The target is a UGSC family (seleno)protein from Micrococcales.

Target sequence: MTAGILDPTISRSSTITTSDTRGTTIGTGTAPTGSPRVPELAGLRVGLLENTKRHAAEVLDAVGAALVEQQAEQPAGRRPIELVRLTKQNFAMPLEGELVERVVRDCDVVVIGVGDCGSCSAAAVADGIALEARGLPVAVVCTEAFDVTSRAMARLKGQSGFPYLLMPHPIANLTPDGIAERGRDLAARIGAHLTGAAA

Starting nanobody binder, numbered sequentially along the chain: QVQLQESGGGLVQPGGSLRLSCAASGTTIRRNRMGWYRQAPGKERELVASIIAERYTYYAESVEGRFTISRDNVKNTLYLQMNSLKPEDTAMYYCRDFTTDSWGQGTQVTVSS

The predicted pose of the binder on its target:
Amino acid sequence: MTAGILDPTISRSSTITTSDTRGTTIGTGTAPTGSPRVPELAGLRVGLLENTKRHAAEVLDAVGAALVEQQAEQPAGRRPIELVRLTKQNFAMPLEGELVERVVRDCDVVVIGVGDCGSCSAAAVADGIALEARGLPVAVVCTEAFDVTSRAMARLKGQSGFPYLLMPHPIANLTPDGIAERGRDLAARIGAHLTGAAA
Amino acid sequence: QVQLQESGGGLVQPGGSLRLSCAASGTTIRRNRMGWYRQAPGKERELVASIIAERYTYYAESVEGRFTISRDNVKNTLYLQMNSLKPEDTAMYYCRDFTTDSWGQGTQVTVSS
């Protein structure tokens, strides 16, 4: 019995067009359950949920700045992206309920980061899955050194295919210029992920 | 306390139409992410339509072009207009408010030839 079918509250509530499997809990009814993507970021509140790891806030701010800059290069008439800055209380624990409610209330899409340790990468993935179940498109950012732990948490939550983004490790030693570079590099990938573009 | 009450289900012939309503209390739905799910006998509950990120709509492929989600902010009510109904649309339909993580009790739609 797959815990994912029986217990993945996030997975079951978000299944879109994919499951024709019978509810005996059989099968594969464990299709990934991300929220539907948005067609574009224009006019949206983009949450930047940093986890207090060294430079995490700065990396996410650089992502936000790059997204805003990309928006400014578009034809006139598009509504501006609004950035919403949020901070976890504990990088190694799940989002607490009050912060979850604030994120869901105040954001239209969310960027979570940065998972640059074993516990924080696992927590970031778990938080991403939880927020997706609440109808928010989420981009989770971890460093390459923690792909294994990120994948393991996705698997534990019954969503082995849960998409998260990897950036080069480490981030703690980055200079201001290095942070800006990482933000620009991530922004295009994050935008594509949140909108479902490119595939 | 948030409450969602669905209505408008019933029995209809193939090709017919129904409009489901979901009256909300305890929250103002104007800016909430809202959606309609359905669960057919023996199948998993699936998202049929939603209002995404304040202003964008989503439809499952199986209903696109036939169903329309909308809301009336004065009446604080979410709607699902269902046209060109098919037997495979037979299911219990549930309203969900993602923002408050609330579910309605469901309304039955039966499409039979």
């Amino acid at each position: 019995m797959t815990a994912g079918i029986l217990d993945p509250t996030i997975s079951r509530s978000s299944t879109i067009t994919t499951s024709d499997t019978r509810g005996t809990t059989i099968g594969t009814g464990t299709a990934p359950t991300g929220s539907p993507r948005v067609p574009e970021l224009a006019g949206l509140r983009v949450g930047l949920l940093e986890n207090t790891k060294r430079h995490a806030a700065e990396v996410l701010d650089a992502v936000g700045a790059a997204l805003v800059e990309q928006q400014a290069e578009q034809p006139a008439g598009r509504r501006p992206i609004e950035l919403v800055r949020l901070t976890k209380q504990n990088f190694a624990m799940p989002l607490e309920g009050e912060l979850v409610e604030r994120v869901v209330r105040d954001c239209d899409v969310v960027v979570i980061g940065v998972g640059d340790c074993g516990s924080c990468s696992a927590a970031a993935v778990a938080d991403g899955i939880a927020l997706e179940a609440r109808g928010l498109p989420v981009a989770v950012v971890c460093t390459e050194a923690f792909d294994v732990t990120s994948r393991a948490m996705a698997r534990l939550k019954g969503q082995s295919g849960f998409p998260y983004l990897l950036m080069p490790h480490p981030i703690a030693n980055l200079t201001p210029d290095g942070i800006a570079e990482r933000g620009r590099d991530l922004a295009a990938r994050i935008g594509a992920h949140l909108t479902g573009a490119a595939a | 306390q948030v409450q969602l009450q669905e209505s408008g289900g019933g029995l209809v012939q193939p090709g017919g139409s129904l409009r489901l309503s979901c009256a909300a209390s305890g929250t103002t739905i104007r800016r909430n992410r809202m959606g309609w799910y359905r669960q057919a006998p023996g199948k998993e509950r699936e998202l049929v339509a939603s209002i995404i990120a304040e202003r964008y709509t989503y439809y499952a492929e199986s209903v696109e072009g036939r169903f329309t989600i909308s809301r009336d902010n004065v009446k604080n009510t979410l709607y699902l207009q269902m046209n060109s109904l098919k037997p495979e649309d037979t299911a219990m339909y549930y309203c969900r408010d993602f923002t408050t993580d609330s579910w309605g009790q469901g309304t039955q739609v039966t499409v039979s030839s």

All structures and binding effects described here are computed, not measured.

## Round 1

Q: In which direction does A53I + F98I push predicted binding, with the starting binder as the reference?

A: Sharply downward. In the reference, A53 in CDR2 rests against target D108, while F98 in CDR3 lies on target R134 and G135. The variant has no reliable pose. Isoleucine may crowd the first site or poorly imitate the flat ring at the second.

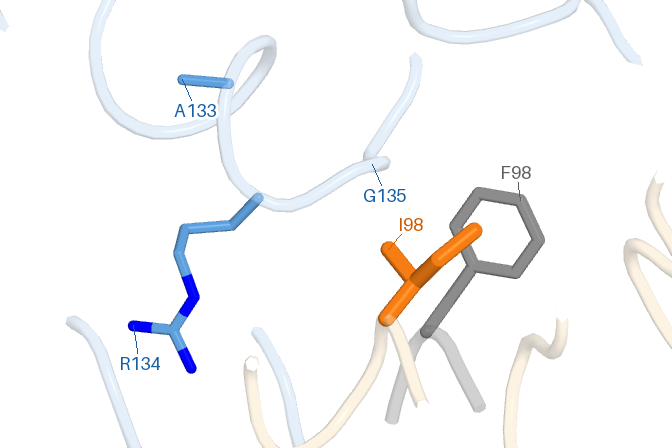
F98I near target A133, R134 and G135, with the old side chain gray, the new one orange and target residues blue. Throughout, dashed lines are the polar contacts of just the one model drawn; the text follows the consensus of the predictions, so the two can differ.

## Round 2

Q: Does R33S + S50D + Y56I make the binder–target association less stable?

A: Yes, far less stable in the model. R33 in CDR1 hydrogen-bonds to the backbone of target V104 and C107, a reach serine lacks. In CDR2, S50 grazes target P36, and Y56 lies against target P39 and E40, hydrogen-bonding to the latter. No dependable pose emerges to show which change matters.

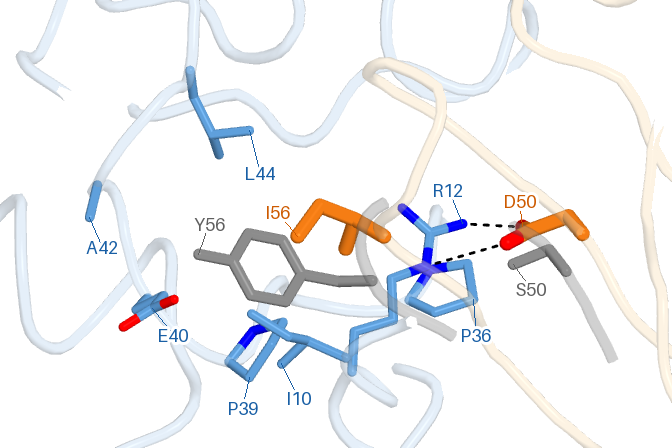
Y56I + S50D near target P36, P39 and E40.

## Round 3

Q: How would binding shift if the binder took on R33F + R55Y?

A: It would likely weaken greatly, and the pose becomes uncertain. Replacing R55 in CDR2 removes a positive charge near target R79, but any relief may be outweighed by phenylalanine's inability to make R33's hydrogen bonds.

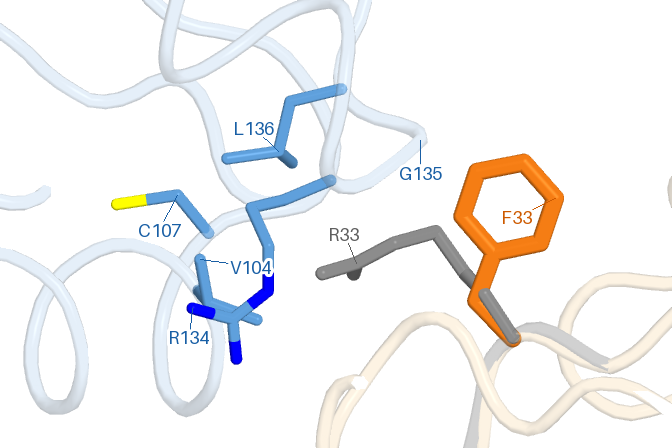
R33F overlaid on the reference pose, near target V104, C107 and G135.

## Round 4

Q: Does Y56R + T100D improve binding?

A: No, predicted binding is much worse. T100 in CDR3 only brushes target R134. Both new charges look complementary, arginine to target E40 and aspartate to R134, yet no convincing pose forms. Losing the Y56 ring may cost more than charge pairing offers.

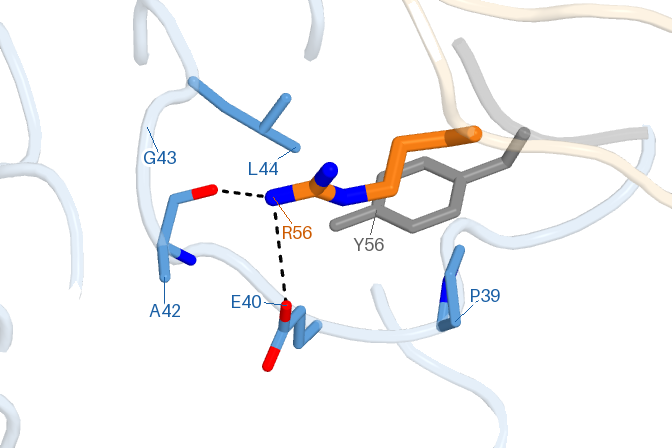
Y56R near target P39, E40 and L44.

## Round 5

Q: Is E54H + F98Y + T99V tolerated without loss of affinity?

A: Yes, predicted affinity even improves, and this variant becomes the reference. H54 in CDR2 lightly touches target G43, where E54 had no steady contact. Y98 and V99 keep their predecessors' packing and backbone hydrogen bonds to target R134. Valine plausibly suits the nonpolar target V104 better than threonine does. The pose shifts and binder R33 gains a hydrogen bond to the target G135 backbone, but no single replacement can be credited.

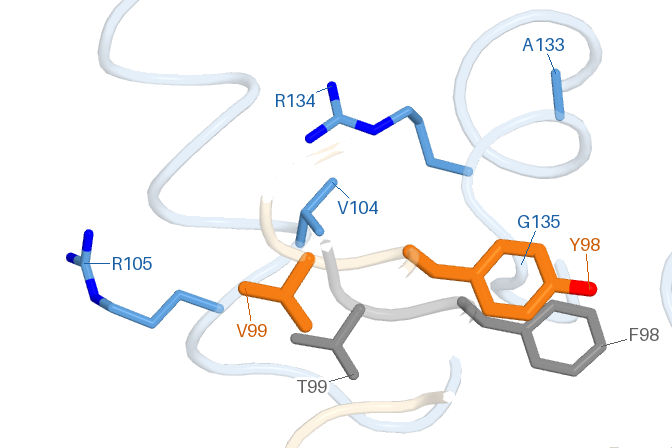
F98Y + T99V near target V104, R134 and G135.

## Round 6

Q: Is A53S + T100Y a gain, a loss or neutral for binding?

A: A predicted gain, so both are carried forward. S53 sits against target D108 as alanine did, while Y100 reaches target E101 from a position that had no steady contact. As the pose shifts, binder D101 forms a salt bridge with target R134. These additions may outweigh the costs: binder R96 nears the like-charged R134, R33 loses its bond to target C107, and Y56 loses packing on target E40 and a bond to the A42 backbone.

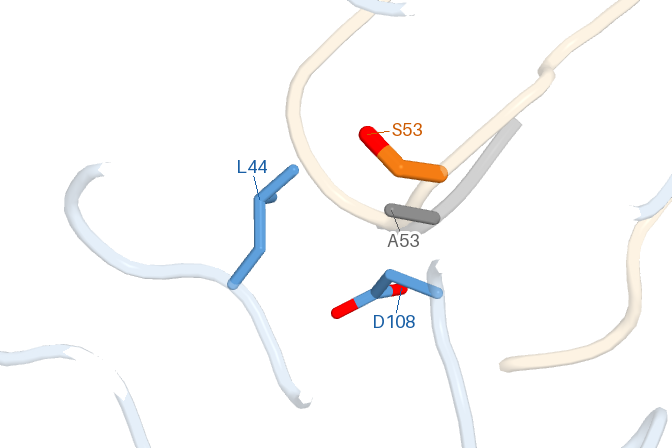
A53S near target L44 and D108, with the old binder overlaid on the new pose.

## Round 7

Q: Which way does R30T + R33Y + T57S move predicted binding?

A: Steeply downward, with no trustworthy pose. R30 in CDR1 has no steady contact, and T57 in CDR2 merely skims target I10. The likelier cause is losing R33, which now hydrogen-bonds to the backbone of target D108 and G135 and packs against G135 and L136.

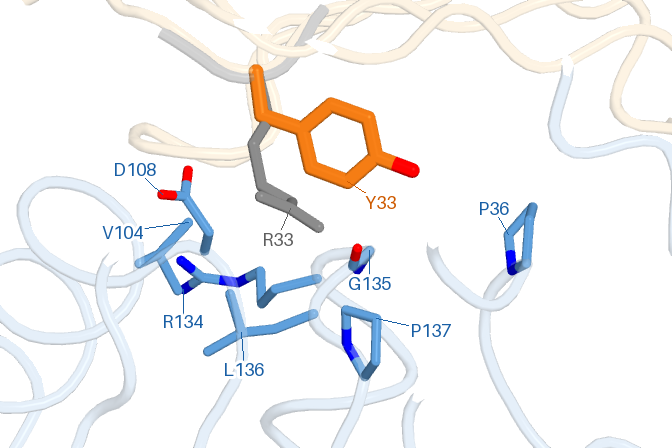
R33Y overlaid on the reference pose, near target D108, G135 and L136.

## Round 8

Q: Does R33E + Y56G + Y100M destabilize the association?

A: Yes, the modelled association is far less stable and has no clear pose. Glutamate cannot donate R33's hydrogen bonds, glycine leaves no side chain to cover target P39 and L44, and methionine replaces the ring on target E101. Any of these could contribute.

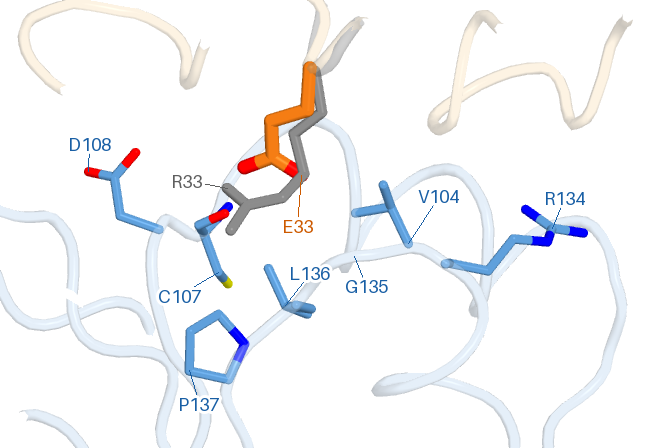
R33E overlaid on the reference pose, near target D108, G135 and L136.

## Round 9

Q: How would binding respond to Y98M + V99I?

A: It is expected to weaken greatly. Both residues keep their backbone bonds to target R134, and I99 touches target V104 and R105 just as valine did. M98 loses the packing on target G135 as the pose shifts. A ring may cover glycine's exposed backbone better, though this small change does not fully explain so large a drop.

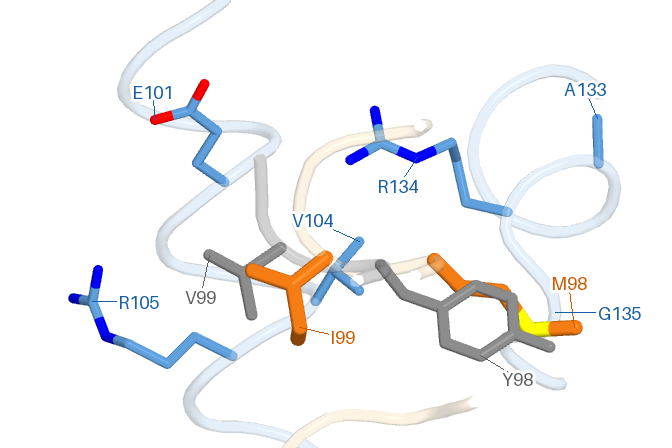
Y98M + V99I near target V104, R105, R134 and G135.

## Round 10

Q: Does Y58D + Y100A improve binding?

A: No, computed binding is far worse, and the pose is unresolved. Y58 in CDR2 lies on target P36, and Y100 on target E101. Aromatic rings pack well against proline, so a short, charged aspartate is probably a poor substitute, while alanine offers little reach.

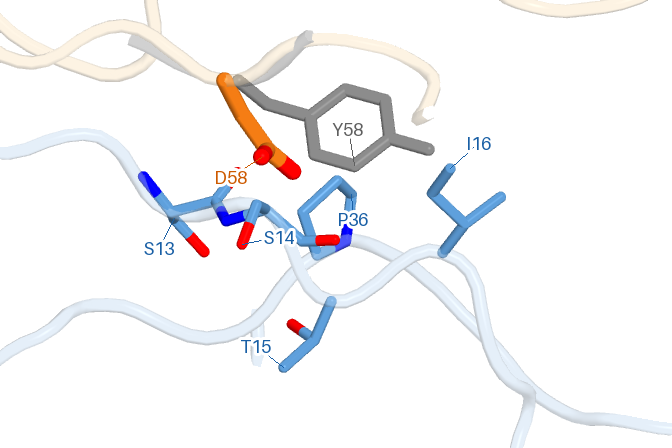
Y58D overlaid on the reference pose, near target I16 and P36.

## Round 11

Q: Can the binder take Y56R + Y98Q without losing affinity?

A: No, much of the predicted affinity is lost. The binder adopts a different pose. R56 gives up target P39 and E40, keeps L44 and hydrogen-bonds to the G43 backbone, but approaches the positive target R79. Q98 adds a hydrogen bond to the target R134 backbone yet leaves G135. The new bonds apparently cannot make up for the lost rings.

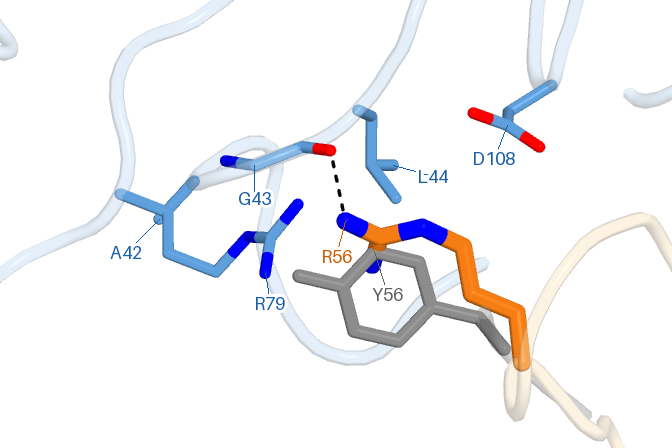
Y56R near target G43, L44 and R79, with the old binder overlaid on the new pose.

## Round 12

Q: Does R30V + Y98F count as a gain, a loss or neutral?

A: Neutral in the prediction, so the reference stays. Neither residue at binder position 30 makes steady contact. Despite a shifted pose, F98 keeps tyrosine's contacts with target R134 and G135, suggesting that the ring matters more than its hydroxyl.

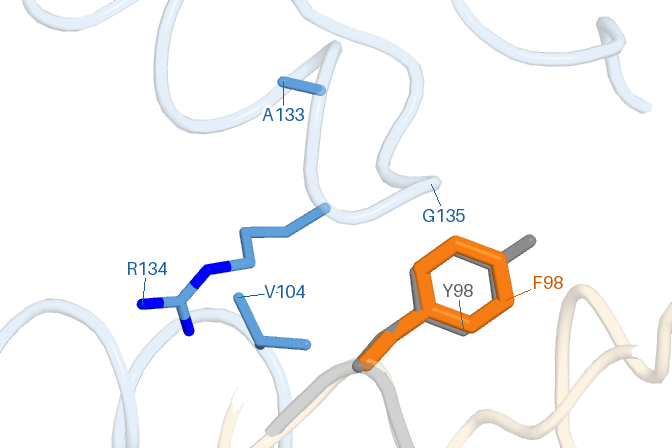
Y98F near target R134 and G135, with the old binder overlaid on the new pose.

## Round 13

Q: In which direction does R33W + Y59W + Y100N push predicted binding?

A: Far downward, leaving no credible pose. Y59 in CDR2 has only a glancing contact with target P8. More may be lost at position 33, where rigid tryptophan cannot copy arginine's bonding geometry, or at 100, where asparagine offers less surface to target E101.

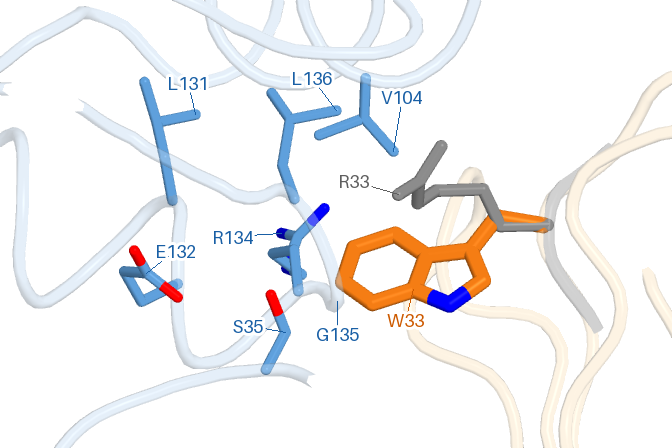
R33W overlaid on the reference pose, near target R134, G135 and L136.

## Round 14

Q: Does H54W + Y56V + R96F make the association less stable?

A: Yes, much less stable by prediction, with no settled pose. Tryptophan adds bulk near target G43, and valine removes the ring on target P39 and L44. In CDR3, phenylalanine removes R96's charge near target R134 but also its hydrogen bond to the target A133 backbone. These effects cannot be separated.

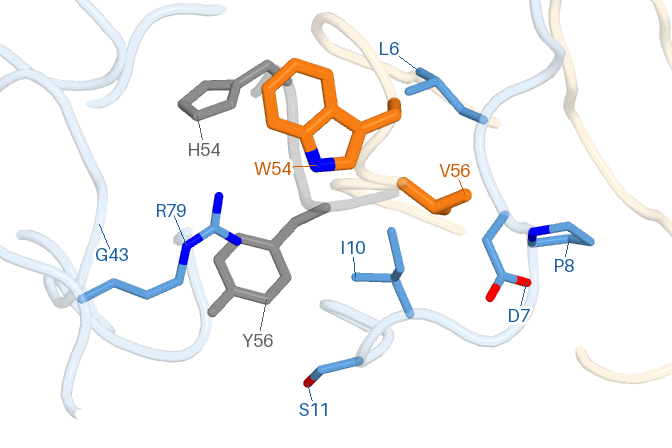
H54W + Y56V overlaid on the reference pose, with target I10, G43 and R79.

## Round 15

Q: How would binding shift with R30S + Y56F?

A: It would probably strengthen, and this variant becomes the reference. S30, like R30, has no steady contact. F56 gives up tyrosine's hydrogen bond to target E40 but packs against it, along with P39 and L44, suggesting that this site mainly rewards a ring. The pose shifts and framework E64 meets target T15. Either replacement could contribute.

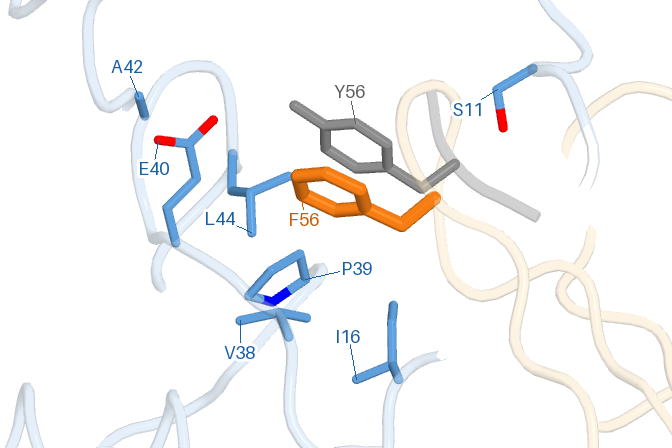
Y56F near target P39, E40 and L44.

## Round 16

Q: Does R33S + I52L + D101Q improve binding?

A: No, modelled binding is far worse, and no pose is assured. I52 in CDR2 makes only light contacts, including target P36 and V38. Likelier causes are the loss of R33's hydrogen bonds and of the charge that lets binder D101 form a salt bridge with target R134.

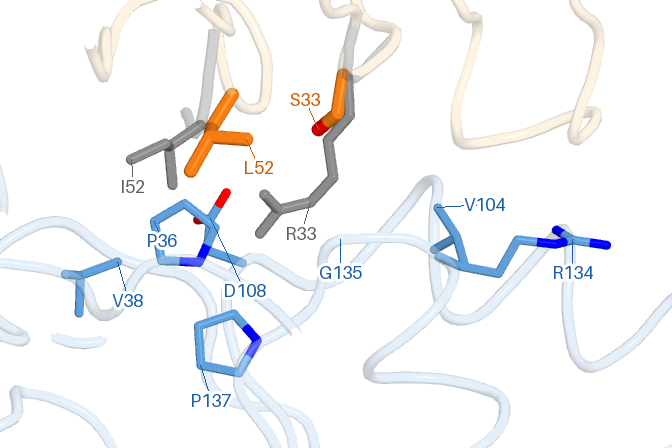
R33S + I52L overlaid on the reference pose, near target P36, D108 and G135.

## Round 17

Q: Is I52R + F56T + Y58S tolerated without loss of affinity?

A: No, predicted affinity falls steeply, and the pose is uncertain. Arginine brings charge to a largely nonpolar spot, while small polar side chains replace the rings on target P39 and L44 and on I16 and P36. Together they probably strip CDR2 of much of its packing.

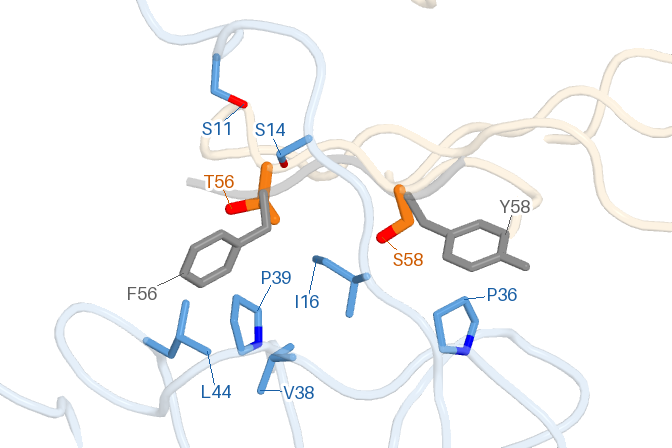
F56T + Y58S overlaid on the reference pose, near target I16, P36, P39 and L44.

## What the target wants

The best design comes from round 15 and carries R30S + A53S + E54H + Y56F + F98Y + T99V + T100Y. It has a confidently modelled interface and is predicted to bind far better than the starting binder.

Final sequence: QVQLQESGGGLVQPGGSLRLSCAASGTTISRNRMGWYRQAPGKERELVASIISHRFTYYAESVEGRFTISRDNVKNTLYLQMNSLKPEDTAMYYCRDYVYDSWGQGTQVTVSS

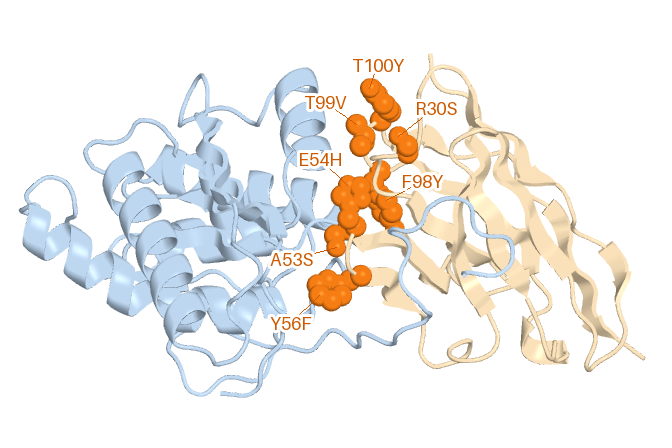
The final complex, with the target pale blue, the binder pale orange and side chains that differ from the start as orange spheres.

In CDR1, the predictions favor arginine at 33, hydrogen-bonding to the backbone of target D108 and G135. Every variant lacking it fares far worse, though each carries other replacements too. Position 30 appears permissive.

In CDR2, they favor a small residue at 53 beside target D108, phenylalanine at 56 on target P39, E40 and L44, and tyrosine at 58 on target I16 and P36. Binder R55 adds a salt bridge to target E40, and framework L47, E64, S70 and R71 extend the interface.

In CDR3, they favor phenylalanine or tyrosine at 98 over target R134 and G135, valine at 99 against target V104, tyrosine at 100 on target E101, and aspartate at 101 paired with target R134.

They argue against replacing R33, removing the rings at 56, 58, 98 or 100, and trading broad packing for a charge or an extra hydrogen bond.